An antibody Fv against an EF-hand domain-containing protein from Amycolatopsis

The surface covered by this antibody was a largely helical patch on an EF-hand domain-containing protein from Amycolatopsis. One stretch offered a tryptophan among valines and glutamates, and another added glutamate, histidine and arginine side chains.

The target sequence: MTVHCHQGVEDAVGEVTVWLTGEFSGRLPATAVAHVVRATRADLDGRIAPEELGEMLHRMARARLQRILSGGRIPHSR

The starting antibody: VH: QVQLVQSGAEVKKPGSSVKVSCKASGGTFNNYFLHWVRQAPGQGLEWIGRIFPSSGRANYNQKFKGRATITADKSTSTAYMELSSLRSEDTAVYYCARFKRPSPYDSGYWGQGTLVTVSS VL: QIQLTQSPSSLSASVGDRVTITCSASSSTDGSYWYQQKPGKAPKAWIYYDDKLESGVPSRFSGSGSGTDYTLTISSLQPEDFATYYCQQFNLSSGTFGGGTKVEIK

Every structure and outcome here was predicted by computer, and none was tested experimentally. Residues are numbered sequentially along each chain, not by an antibody scheme.

At the start, heavy-chain Arg50 and Arg57 formed salt bridges with target Glu15, while both chains gathered around target Trp19. This design served as the current lead until a mutant outperformed it.

Mutant 1. Heavy-chain phenylalanine 33 to arginine sent computed binding sharply down. In CDR-H1, the ring had rested against target Glu15 and Trp19. Arginine might have paired with the glutamate, but no reliable complex emerged, suggesting that aromatic packing mattered more here.

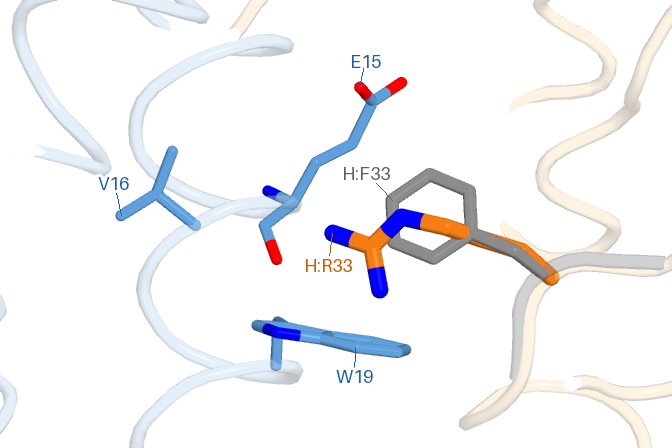
Heavy-chain phenylalanine 33 (gray) to arginine (orange), overlaid on the lead's pose, with target Glu15, Val16 and Trp19 in blue. Dashes in these pictures mark polar contacts in a single prediction; the discussion ignores those that don't recur across predictions.

Mutant 2. Heavy-chain asparagine 31 to aspartate, phenylalanine 33 to arginine and proline 102 to alanine, with light-chain aspartate 51 to proline, were predicted to destabilize the complex greatly. The new contacts were uncertain. Since the arginine had been damaging alone, little could be learned about its companions.

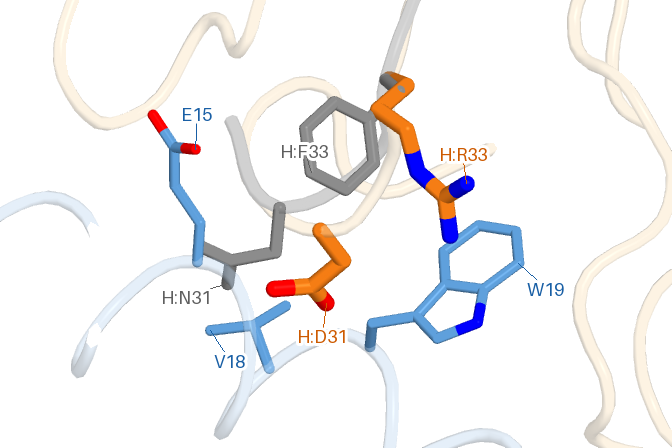
Heavy-chain Arg33 and Asp31, superimposed near target Glu15, Val18 and Trp19.

Mutant 3. With light-chain leucine 92 to serine, computed binding fell steeply. This CDR-L3 leucine had bridged the two helical stretches, touching target Val16, Trp19 and His58. Small, polar serine probably could not fill that space, and the antibody lost its well-defined placement.

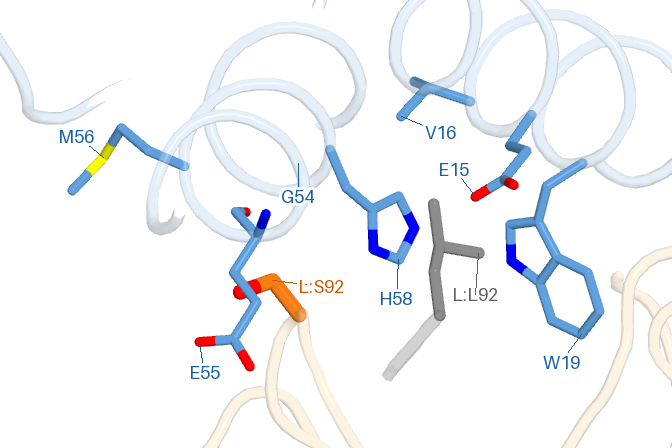
Light-chain Ser92, superimposed near target Val16, Trp19 and His58.

Mutant 4. Heavy-chain phenylalanine 52 to arginine, serine 55 to alanine and arginine 101 to lysine came with light-chain aspartate 30 to serine. Computed binding went far down. In CDR-H2, heavy-chain Phe52 had covered target Glu15 and Val18, and Ser55 had given that glutamate a hydrogen bond, which an alanine side chain cannot supply. No dependable structure showed which change mattered.

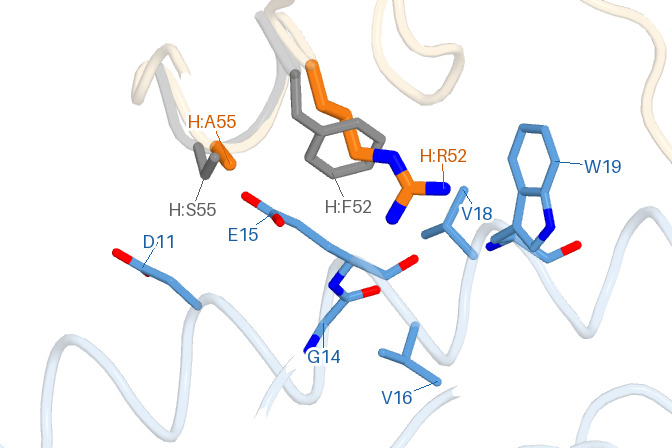
Heavy-chain Arg52 and Ala55, overlaid beside target Glu15 and Val18.

Mutant 5. Heavy-chain arginine 50 to tyrosine, phenylalanine 52 to isoleucine and arginine 101 to leucine were predicted to destabilize the complex severely. The replacements could preserve neither Arg50's salt bridge to target Glu15 nor Arg101's hydrogen bond to the backbone of target Val18. Those losses were plausible causes, although the new arrangement was unresolved.

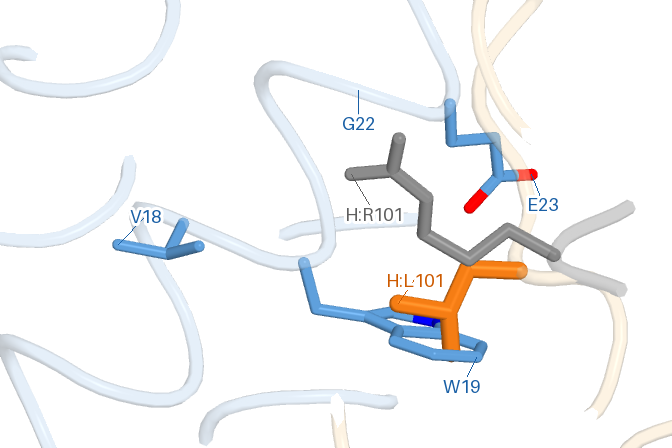
Heavy-chain Leu101, overlaid beside target Val18, Trp19 and Gly22.

Mutant 6. Heavy-chain phenylalanine 99 to leucine joined light-chain tyrosine 49 to aspartate, leucine 92 to glutamine and serine 93 to alanine, and computed binding dropped heavily. Light-chain Tyr49 and Ser93 had hydrogen-bonded to target Arg62 and Glu55, respectively. Removing their hydroxyls while making position 92 polar may explain why no convincing fit appeared.

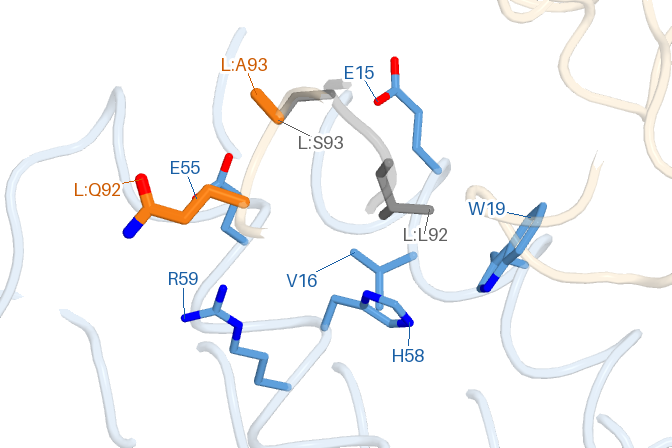
Light-chain Gln92 and Ala93, superimposed near target Trp19, Glu55 and His58.

Mutant 7. Heavy-chain phenylalanine 52 to valine, phenylalanine 99 to valine and tyrosine 105 to serine, plus light-chain leucine 92 to asparagine, drove computed binding far down. The docking was uncertain. Heavy-chain Phe99 and Tyr105 had only grazed the target, so suspicion fell on reduced packing at heavy-chain 52 and another polar residue at light-chain 92.

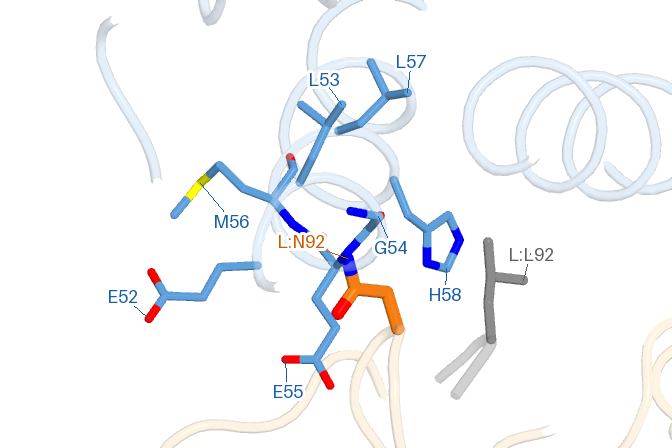
Light-chain Asn92, overlaid beside target Gly54, Glu55 and His58.

Mutant 8. For heavy-chain asparagine 31 to methionine and serine 103 to leucine, with light-chain aspartate 51 to tryptophan, the prediction was strong destabilization. The original heavy-chain residues had touched target Val18 and Glu23, respectively, while the aspartate had no lasting contact. Greasy bulk may have suited these sites poorly, but no trustworthy model showed how.

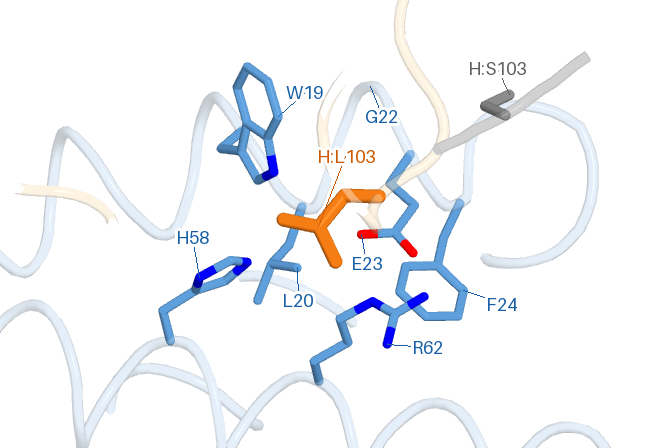
Heavy-chain Leu103, superimposed near target Trp19, Gly22 and Glu23.

Mutant 9. Heavy-chain asparagine 31 to isoleucine, serine 55 to histidine, arginine 57 to tyrosine and phenylalanine 99 to tryptophan lowered computed binding greatly. The antibody could not be placed reliably. Losing the salt bridge from heavy-chain Arg57 to target Glu15 was one possible cause.

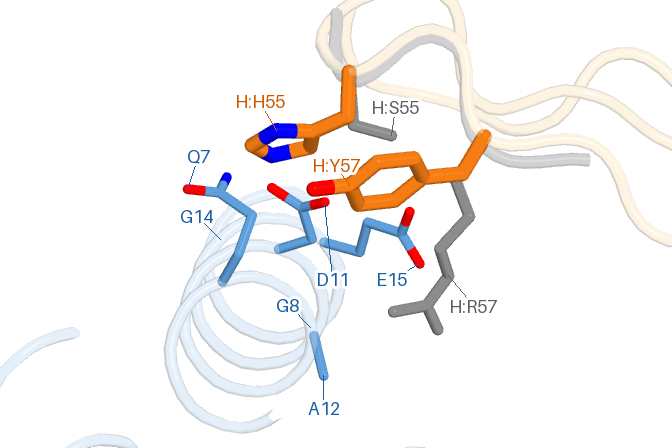
Heavy-chain Tyr57 and His55, overlaid beside target Asp11 and Glu15.

Mutant 10. Heavy-chain phenylalanine 99 to valine left computed binding essentially unchanged. Either side chain merely brushed target Trp19, so this CDR-H3 ring seemed dispensable. The mutation was not kept.

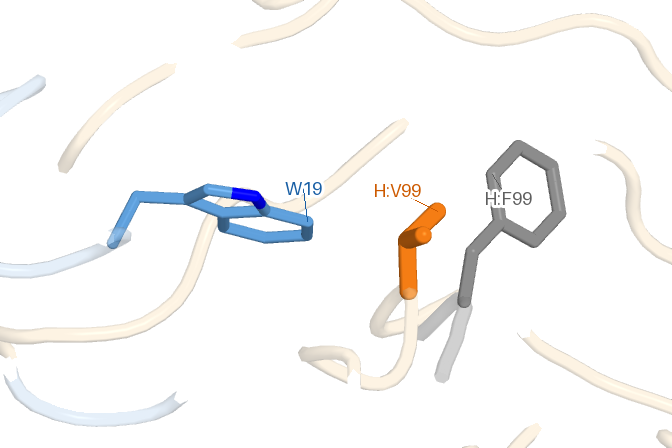
Heavy-chain phenylalanine 99 to valine, beside target Trp19.

Mutant 11. Heavy-chain arginine 101 to tyrosine was predicted to destabilize the complex badly. From CDR-H3, the arginine had hydrogen-bonded to the backbone of target Val18 and lain against Trp19 and Gly22. Tyrosine apparently could not substitute in these surroundings, and no clear binding mode remained.

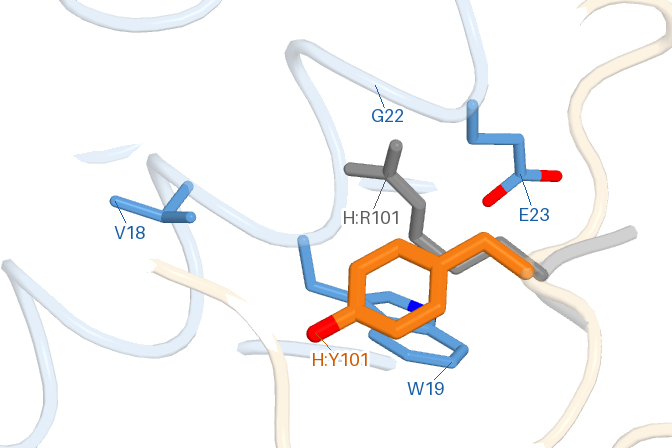
Heavy-chain Tyr101, superimposed near target Val18, Trp19 and Gly22.

Mutant 12. With light-chain leucine 92 to phenylalanine, computed binding went up. The ring retained contact with target Val16, Trp19 and His58 and also reached Glu15 and Gly54, while light-chain Ser93 settled against target Glu55. A larger hydrophobic side chain seemed to fill the space between the helices better. This became the current lead.

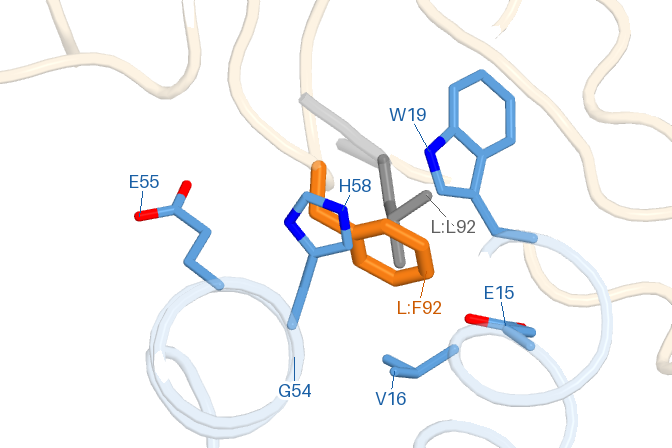
Light-chain Phe92 among target Glu15, Val16, Trp19, Gly54 and His58.

Mutant 13. Heavy-chain proline 102 to glutamate accompanied light-chain aspartate 30 to glutamine, asparagine 91 to glycine and phenylalanine 92 to lysine. Computed binding plunged. No credible geometry emerged, but lysine put a charge at the hydrophobic anchor, and glutamate may have been repelled by target Glu23, which the proline had touched.

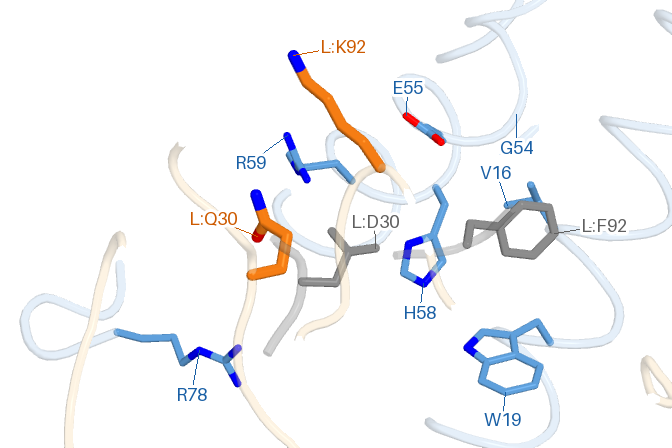
Light-chain Lys92 and Gln30, overlaid beside target Trp19, His58 and Arg59.

Mutant 14. Heavy-chain serine 55 to methionine, arginine 101 to tyrosine and proline 102 to glutamine were predicted to destabilize the complex greatly. The serine and arginine had hydrogen-bonded to target Glu15 and the Val18 backbone, respectively. Perhaps nothing compensated for those bonds, though the structure was too uncertain to tell.

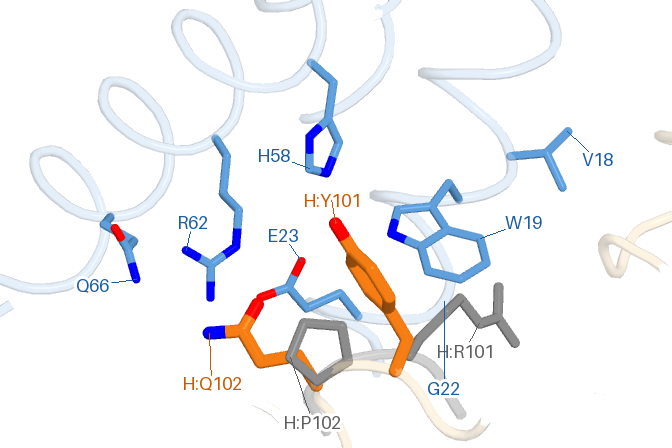
Heavy-chain Tyr101 and Gln102, superimposed near target Val18, Trp19 and Glu23.

Mutant 15. Heavy-chain arginine 101 to tyrosine, with light-chain aspartate 30 to glutamine and asparagine 91 to threonine, raised computed binding and gave the new current lead. In CDR-L1, position 30 traded a salt bridge to target Arg59 and a hydrogen bond to His58 for hydrogen bonds to Arg62. Light-chain Thr91 hydrogen-bonded to target Glu55. Heavy-chain Tyr101 only skimmed target Trp19, and heavy-chain Asn31 and Ser103 lost their packing, but heavy-chain Arg57 gained contact with target Gly8, Ala12 and Glu15. Given the tyrosine's earlier showing, the light-chain mutations may have supported a shifted fit, although neither was tested alone.

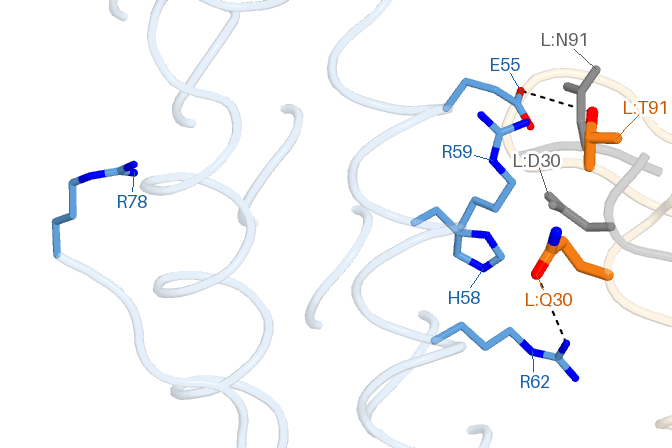
Light-chain Gln30 and Thr91 with target Glu55, His58, Arg59 and Arg62.

Mutant 16. Heavy-chain phenylalanine 52 to leucine, serine 55 to methionine, proline 102 to glutamine and serine 107 to glycine were predicted to stabilize the complex, and all were kept. On that chain, Leu52 still covered target Glu15 and Val18, and Met55 lay along target Asp11, Gly14 and Glu15 without serine's hydrogen bond. Gln102 pressed against target Trp19, whereas the proline had hardly reached the target, and Gly107 made no consistent contact. Broader packing may have outweighed lost contacts with target Gly8 and His58, but no single mutation could be credited.

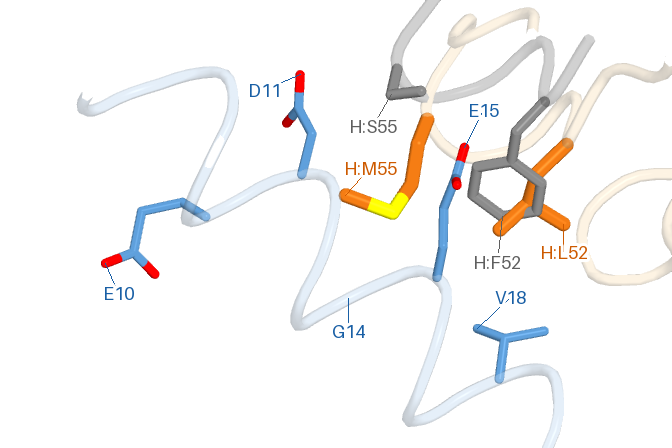
Heavy-chain Met55 and Leu52 with target Asp11, Gly14, Glu15 and Val18.

Mutant 16, which carried forward the mutations of mutants 12 and 15, was the best design overall, with a confidently modelled interface and computed binding far above the start.

Its sequence: VH: QVQLVQSGAEVKKPGSSVKVSCKASGGTFNNYFLHWVRQAPGQGLEWIGRILPSMGRANYNQKFKGRATITADKSTSTAYMELSSLRSEDTAVYYCARFKYQSPYDGGYWGQGTLVTVSS VL: QIQLTQSPSSLSASVGDRVTITCSASSSTQGSYWYQQKPGKAPKAWIYYDDKLESGVPSRFSGSGSGTDYTLTISSLQPEDFATYYCQQFTFSSGTFGGGTKVEIK

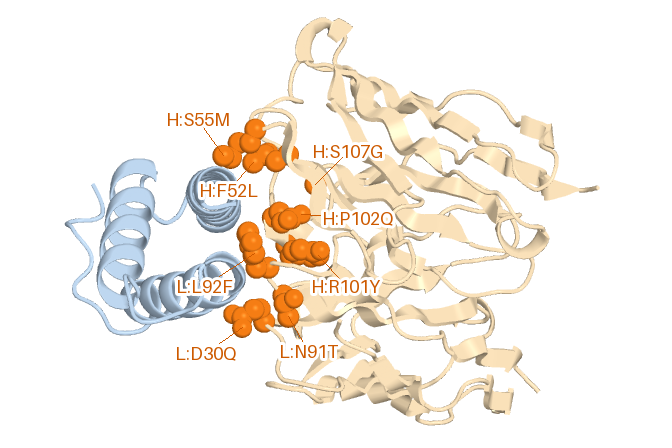
The final complex, with the target pale blue, the binder pale orange and side chains changed from the start as orange spheres.

What did this target want? The predictions favored a large hydrophobic residue at light-chain 92, with phenylalanine the best tried, against target Val16, Trp19 and His58. They favored enclosing target Trp19 with heavy-chain Phe33 and light-chain Phe90, and pairing target Glu15 with positively charged heavy-chain Arg50 and Arg57, flanked by nonpolar side chains at heavy-chain 52 and 55. Small hydroxyl-bearing residues at light-chain 91 and 93 suited target Glu55.

They disfavored polar or charged residues at light-chain 92, arginine at heavy-chain 33, and combinations that removed either salt bridge to target Glu15. Heavy-chain Met55, Tyr101 and Gln102 depended on their surroundings: together they sharply lowered computed binding in one background, yet all belonged to the best design.